# A minibinder at the strand edges of a DUF2442 protein

The target was a DUF2442 domain-containing protein from Lachnospiraceae, with the sequence: MFHTIKSIKPLNDYILLATFTDNTVKIYDVKPLFTTIDAFKSLQHTPGLFEQVKVDVGGYGISWNDYLDLSCDDIREKVIIQDKEKIFKYA

The starting design was a 90-residue minibinder: GMKKFLLNVAKTLPKEARKKYEKLLKKMPNLEEVFFFLFLTEKGEATIILVDKEGNADNVEVLEFEMTPEEYKKFLKDFLKVAEEYEKSQ

Computed backbone of the complex, before any changes:
Amino acid sequence: MFHTIKSIKPLNDYILLATFTDNTVKIYDVKPLFTTIDAFKSLQHTPGLFEQVKVDVGGYGISWNDYLDLSCDDIREKVIIQDKEKIFKYA
Amino acid sequence: GMKKFLLNVAKTLPKEARKKYEKLLKKMPNLEEVFFFLFLTEKGEATIILVDKEGNADNVEVLEFEMTPEEYKKFLKDFLKVAEEYEKSQ
Repeated sequence: MFHTIKSIKPLNDYILLATFTDNTVKIYDVKPLFTTIDAFKSLQHTPGLFEQVKVDVGGYGISWNDYLDLSCDDIREKVIIQDKEKIFKYA
Repeated sequence: GMKKFLLNVAKTLPKEARKKYEKLLKKMPNLEEVFFFLFLTEKGEATIILVDKEGNADNVEVLEFEMTPEEYKKFLKDFLKVAEEYEKSQ
């Protein structure tokens, strides 16, 4: 079963909350990309850009603009929150 | 159950965060069917995320707040007690 992105919500500190069509919830930290991909530095330097993120048609990725995007696989497979010390989940 | 857990978590929060949290609980259609997430940084930053399990993805509520070192220590201690009680009841 292929699960696509149903929604994306920008949070503080360049954190994304992604939900998928199977109701999986993933938290993605964009900050590591600032040092590995120069284009992503614009999220830091352009006020309001980070919050403009949208789910692409079909849910196969997310985009901030024509130049900045992440794939569904990037988000689903790279769920590590590097700045968070403790994570608790209850259901 | 989950509703009791969520209400008990409110009691662990600093005063202003508690007020905001309780307003978010009122937005959730069914407190028994919720995913609860808590993220803490070593600097005392906290993020609480509530997600409706029956899952309209638009039913996501987020609370972000900051704590002093003393507030963080008290919060974490109290929260762990509430979480332990919930886990025992499952």

In the starting model, the binder's first strand paired with the target's C-terminal segment: F36, L38 and L40 made backbone hydrogen bonds with target Y90, F88 and K86, respectively. The first and third helices gathered around target Y90, while the second and third strands covered a nonpolar patch that included target L11, L17 and V25.

All structures were computed, and each edit's effect on binding was scored by a model rather than measured. Every step started from the best design so far. Residues belong to the binder unless labelled as the target's.

## The first strand and the loop at position 55

The first step, T41S in the first strand, was predicted to be neutral and was not kept. Threonine had only grazed target E85, and serine, a methyl group smaller, grazed target D13 and E85. Elsewhere, I49 lost contact with target L17 at no evident cost.

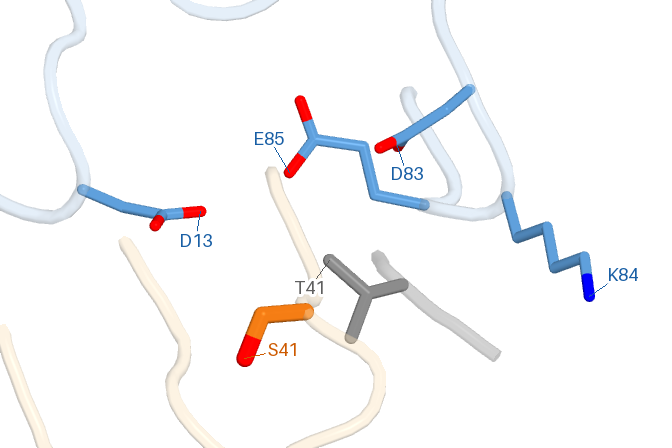
T41S is shown with the old side chain in gray, the new one in orange, and target D13, D83, K84 and E85 in blue. Each close-up shows one of several predicted models, with close polar atoms joined by dashes; only those that persist from model to model count as bonds in the text.

G55M, in the loop between the second and third strands, was predicted to strengthen binding greatly and was carried forward. The glycine backbone had hydrogen-bonded to target K6. Methionine instead paired its backbone with that of target V25 and rested against the valine, while neighbouring N56 gained a hydrogen bond to target N23. Several packing contacts were exchanged elsewhere. Replacing flexible glycine probably helped the loop settle along another strand edge of the target.

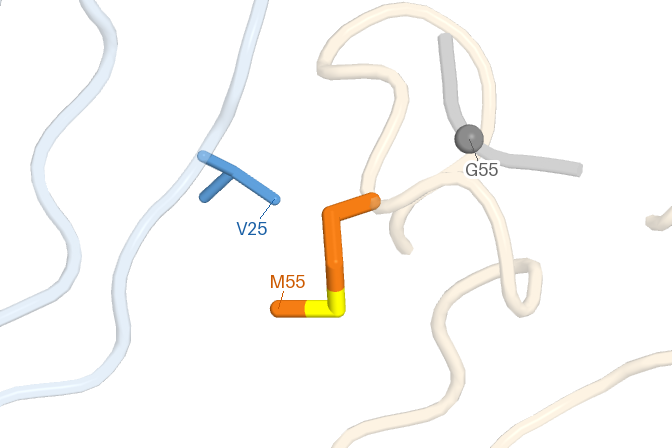
G55M is shown beside target V25, with the old binder laid onto the new pose.

## The strands over the nonpolar patch

With F39I+Y86R, in the first strand and third helix, the modelled interaction got weaker, and both edits were dropped. F39 had spanned target I15, I27 and I87, whereas isoleucine touched target D13 and no longer reached target I27. Arginine kept the hydrogen bond to the backbone of target A91 but gave up tyrosine's packing against target Y90. The loss of either ring could have been responsible.

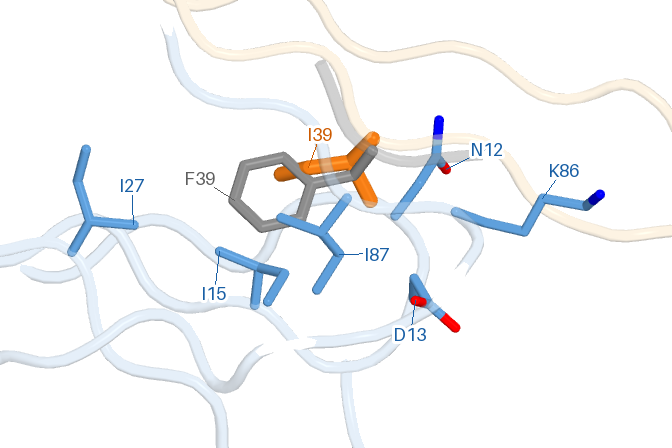
F39I is shown among target residues including D13, I15, I27 and I87.

F37I+A57S, in the first strand and the loop holding M55, was inferior by the score and was set aside. Position 37 traded target I27 for target V25 while staying against target K89. A57 had nestled against target T19 and N23, pairing its backbone with the latter, but serine made no lasting contact. The hydrogen bonds from M55 and N56 also disappeared, suggesting a loosened loop, although the two edits were not separated.

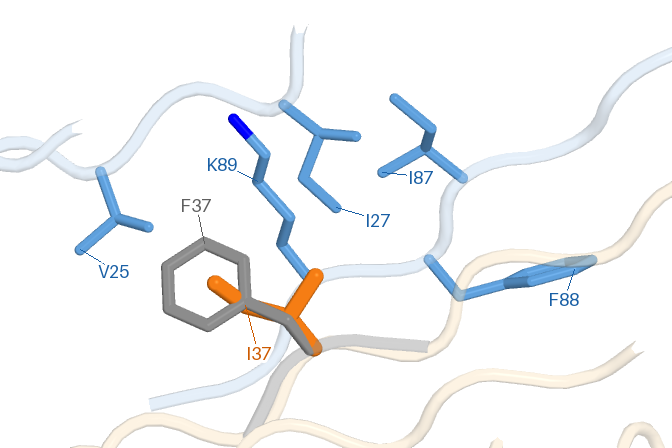
F37I is shown near target V25, I27 and K89, with the old binder laid onto the new pose.

I49E+E64R, in the second and third strands, was predicted to be strongly deleterious and was discarded. I49 had lain against target L11 and I27, and E64 had hydrogen-bonded to the side chain and backbone of target N12. The variant could not be placed reliably, so its contacts were unknown. Burying a carboxylate among nonpolar groups is generally costly, and arginine cannot replace glutamate as a hydrogen-bond acceptor; either could have contributed.

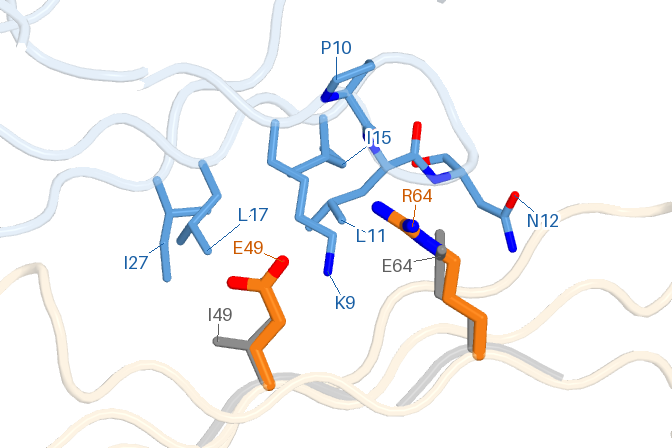
I49E+E64R is shown near target L11, N12 and I27, with the variant laid onto the earlier design's pose.

## The target's C-terminus and the binder's loops

F35I+Y72K, in the first strand and third helix, left predicted binding about the same and was not adopted. Isoleucine covered target K89 and A91 as phenylalanine had, so these contacts did not require a ring. Lysine lost the hydrogen bond from Y72 to target K86, and K53 parted from target A91.

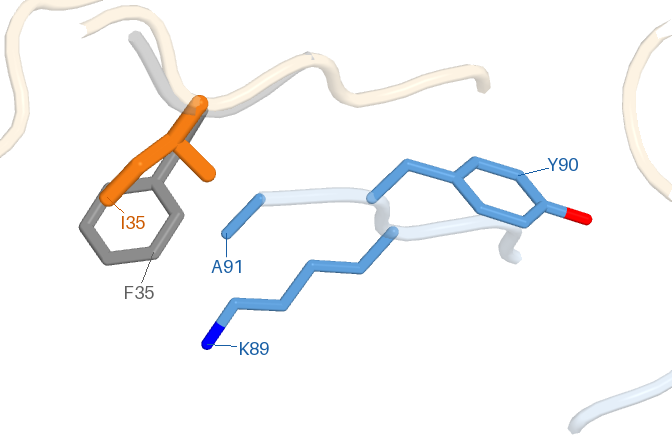
F35I is shown with target K89, Y90 and A91.

The loop edit M55L made little difference to the score, and methionine stayed. Leucine lost the packing against target V25 but preserved the backbone pairing, which suggested that the pairing mattered more than the side-chain contact.

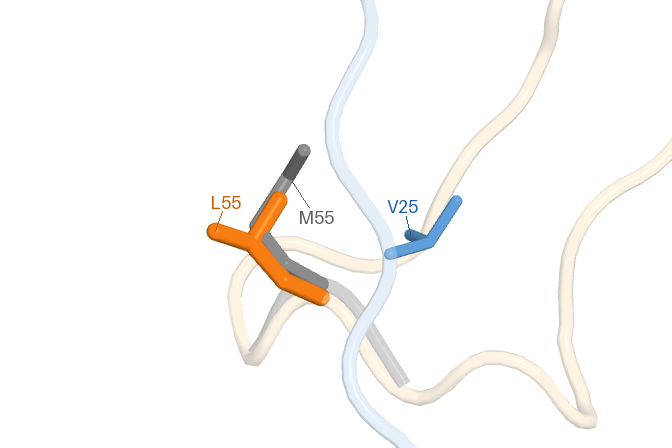
M55L is shown next to target V25.

V34T+F35I, both in the first strand, was superior by the score and became the best design so far. Threonine, like the similarly shaped valine, only brushed target Y90 and A91. Isoleucine again retained target K89 and A91, and K53 again lost target A91. These contacts did not explain the gain, and neither edit was tested alone.

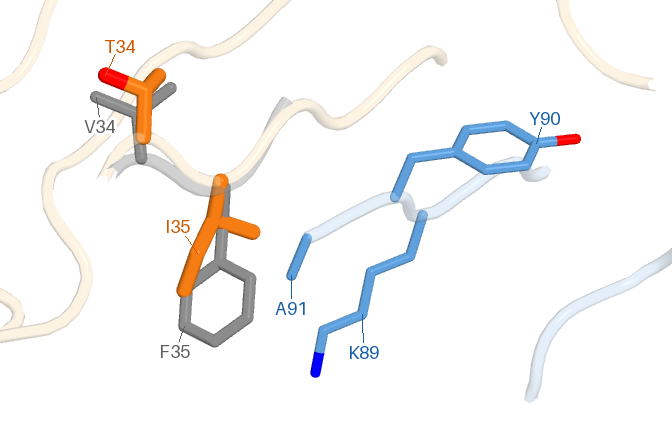
V34T+F35I is shown alongside target K89, Y90 and A91.

E42K, in the loop after the first strand, was predicted to weaken binding and was rejected. Glutamate had been at the edge of contact with target K86. Lysine lay against that residue, bringing two positive charges together, and the less favorable electrostatics probably outweighed the added packing.

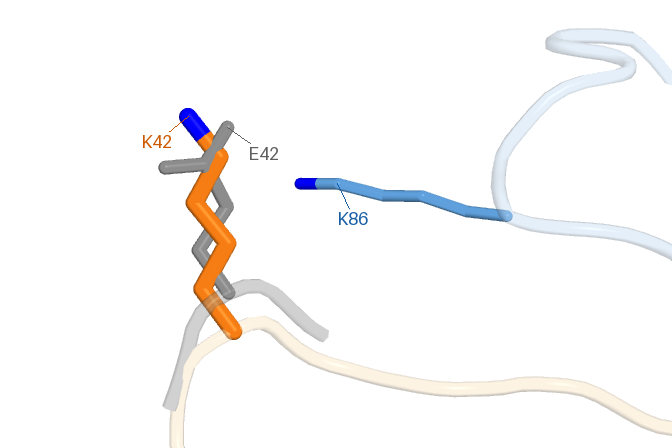
E42K is shown beside target K86.

At the binder's C-terminus, Q90N was predicted to be neutral and was not retained. Glutamine had scarcely reached target A91, and the shorter asparagine made no persistent contact, so there was apparently little to lose.

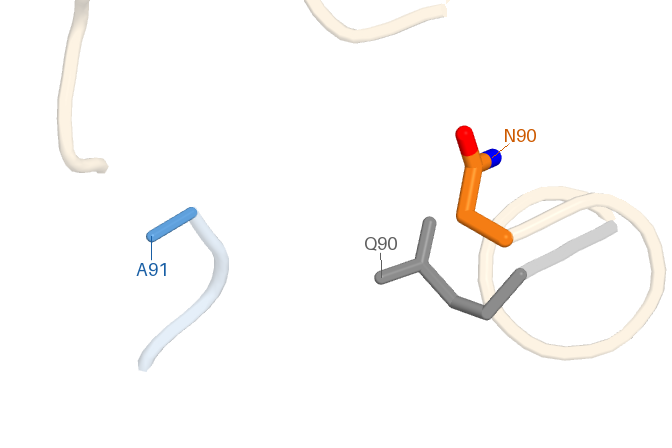
Q90N is shown near target A91.

The modelled interaction weakened with D58L, in the loop before the third strand, so aspartate stayed. D58 had hydrogen-bonded to target N23. Leucine, whose side chain cannot do so, found no steady partner, and the bond from N56 to the same asparagine also vanished. This spot appeared to favor a small polar network.

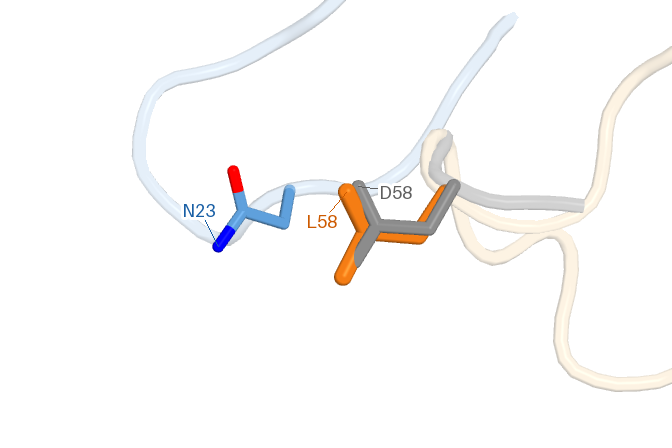
D58L is shown with target N23.

## The paired strand and its flanking helices

Y86W, in the third helix, scored about level with the best design so far and was not taken up. Tryptophan preserved the packing against target Y90 but lost the hydrogen bond to the backbone of target A91. That bond seemed dispensable when an aromatic ring remained.

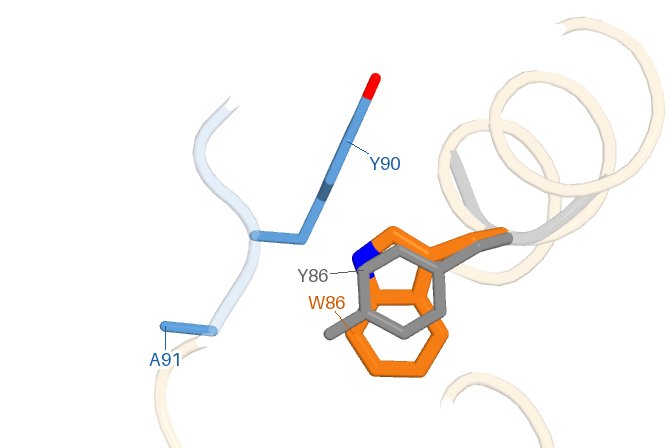
Y86W is shown beside target Y90 and A91.

F37V, in the first strand, was predicted to be deleterious and was dropped. Valine kept target K89 and touched target I81, but lost target I27, while I35 slipped off target A91. As with isoleucine earlier, a smaller, branched side chain apparently could not match the reach of the ring.

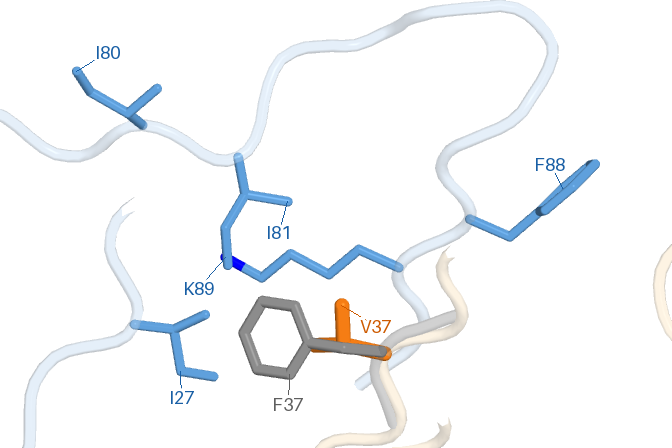
F37V is shown among target I27, I80, I81, F88 and K89.

L38F+A57L, in the first strand and the loop holding M55, was far inferior by the score and was discarded. Position 38 kept both its backbone pairing and its packing with target F88. Position 57, however, left target T19 and N23 for target S7, and M55 and N56 lost their hydrogen bonds. The same bonds had broken in the variant containing A57S, hinting that alanine fitted this loop particularly well, though neither replacement was isolated.

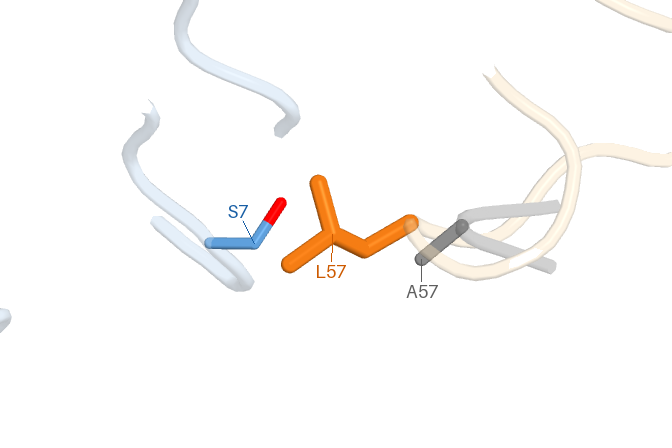
A57L is shown near target S7, with the old binder laid onto the new pose.

F37Y left the modelled interaction essentially unchanged, and phenylalanine was retained. Tyrosine reached from the first strand to the same partners, target I27 and K89. This supported the inference that the position favored an aromatic ring and could accommodate a hydroxyl.

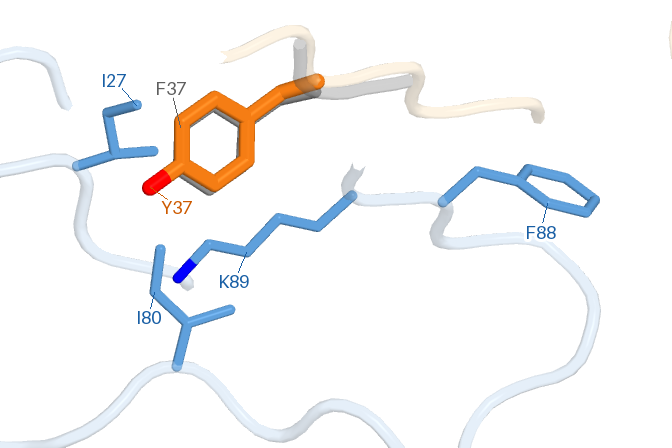
F37Y is shown with target I27, I80, F88 and K89.

The loop edit E42A was predicted to weaken binding and was not kept. Alanine lost glutamate's marginal contact with target K86. Because it added no positive charge, repulsion alone could not account for both results at this position; glutamate probably offered a longer-range attraction to the lysine.

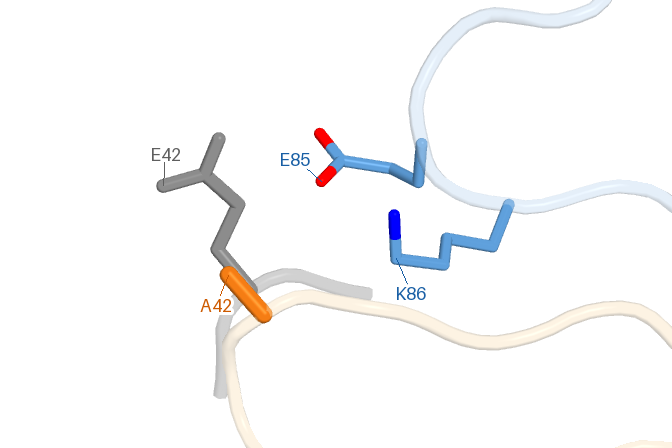
E42A is shown near target E85 and K86.

T41S, tried again in the first strand, was predicted to be beneficial and was carried forward. Threonine by now rested against target D13, and serine did likewise. Elsewhere, E45 gained contact with target N12 and A57 lost target T19. These shifts gave no clear explanation, but the contrast with the first step suggested that the effect depended on the intervening edits.

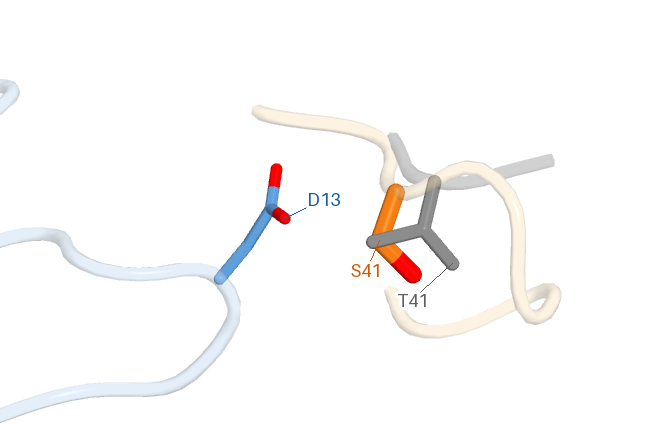
T41S is shown beside target D13.

With F5Q, in the first helix, the modelled interaction became much weaker, and the edit was rejected. F5 had leaned on target Y90, whereas glutamine held no contact. The pose shifted: M2 left target Y90 and A91, I35 left target A91, and F36, A83 and Y86 met target F88. The phenyl ring probably helped anchor the nonpolar cluster around the target's tyrosine.

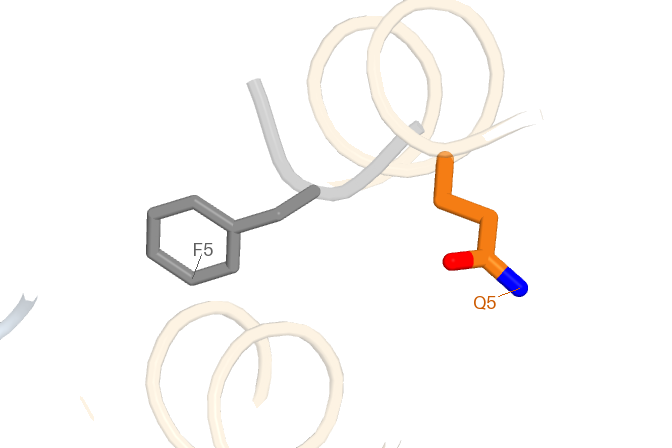
F5Q is shown with the old binder laid onto the new pose and no target residue near enough to draw.

L38S+M55Q, in the first strand and the loop after the second, was predicted to weaken binding greatly and was discarded. Both positions kept their backbone hydrogen bonds but lost their packing, against target F88 and V25 respectively. L40 gained contact with target F88, and E87 lost its hydrogen bond to target Y90. Since M55L had shed the same valine contact harmlessly, L38S was the likelier cause, but this step could not establish that.

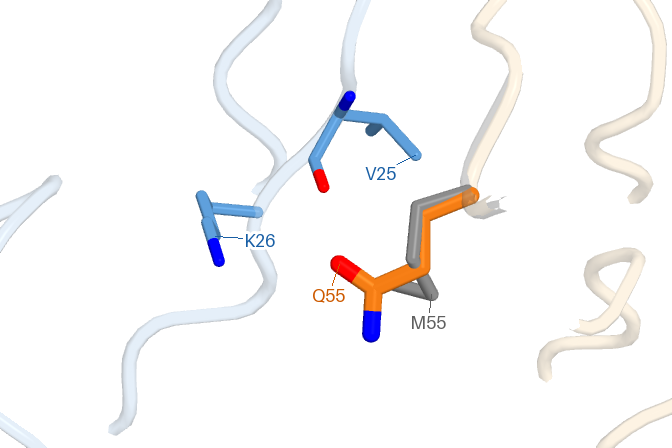
M55Q is shown next to target V25 and K26.

## The assembled interface

The best design overall carried V34T+F35I+T41S+G55M. Its interface was modelled with confidence, and it was predicted to bind far more strongly than the starting design.

Its sequence was: GMKKFLLNVAKTLPKEARKKYEKLLKKMPNLEETIFFLFLSEKGEATIILVDKEMNADNVEVLEFEMTPEEYKKFLKDFLKVAEEYEKSQ

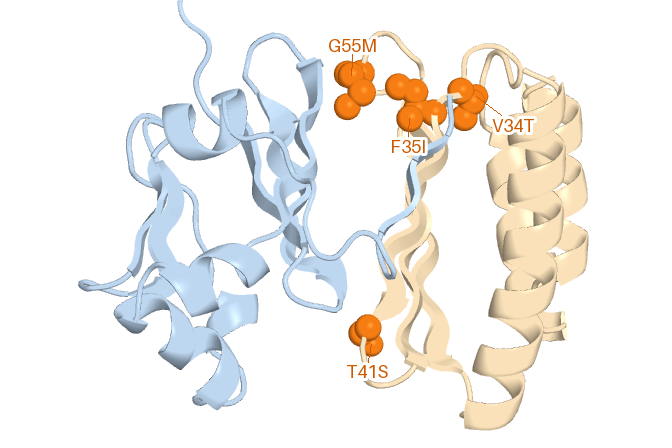
The final complex is shown with the target in pale blue, the binder in pale orange, and the side chains that differ from the start as orange spheres.

The predictions favored a binder that paired with two strand edges: F36, L38 and L40 along target Y90, F88 and K86, and M55 and A57 along target V25 and N23. In the loop, they favored methionine or leucine over glycine at 55, alanine at 57, and polar partners for target N23 at 56 and 58.

Around these bonds, the favored designs kept nonpolar cover: F5 and an aromatic residue at 86 against target Y90, leucine at 38 against target F88, and phenylalanine or tyrosine at 37 joining F39 and I49 over target I27. They also kept glutamate at 42 near target K86 and at 64 against target N12. T34, I35 and S41 belonged to the preferred combination, although their contacts did not reveal why.

The models disfavored glutamine at 5, valine at 37, and removal of the acid at 42 or 58. On the less certain evidence of paired edits, they also argued against a charge at 49, arginine at 64, a larger residue at 57, and polar replacements that kept the backbone bonds while stripping away the packing around them.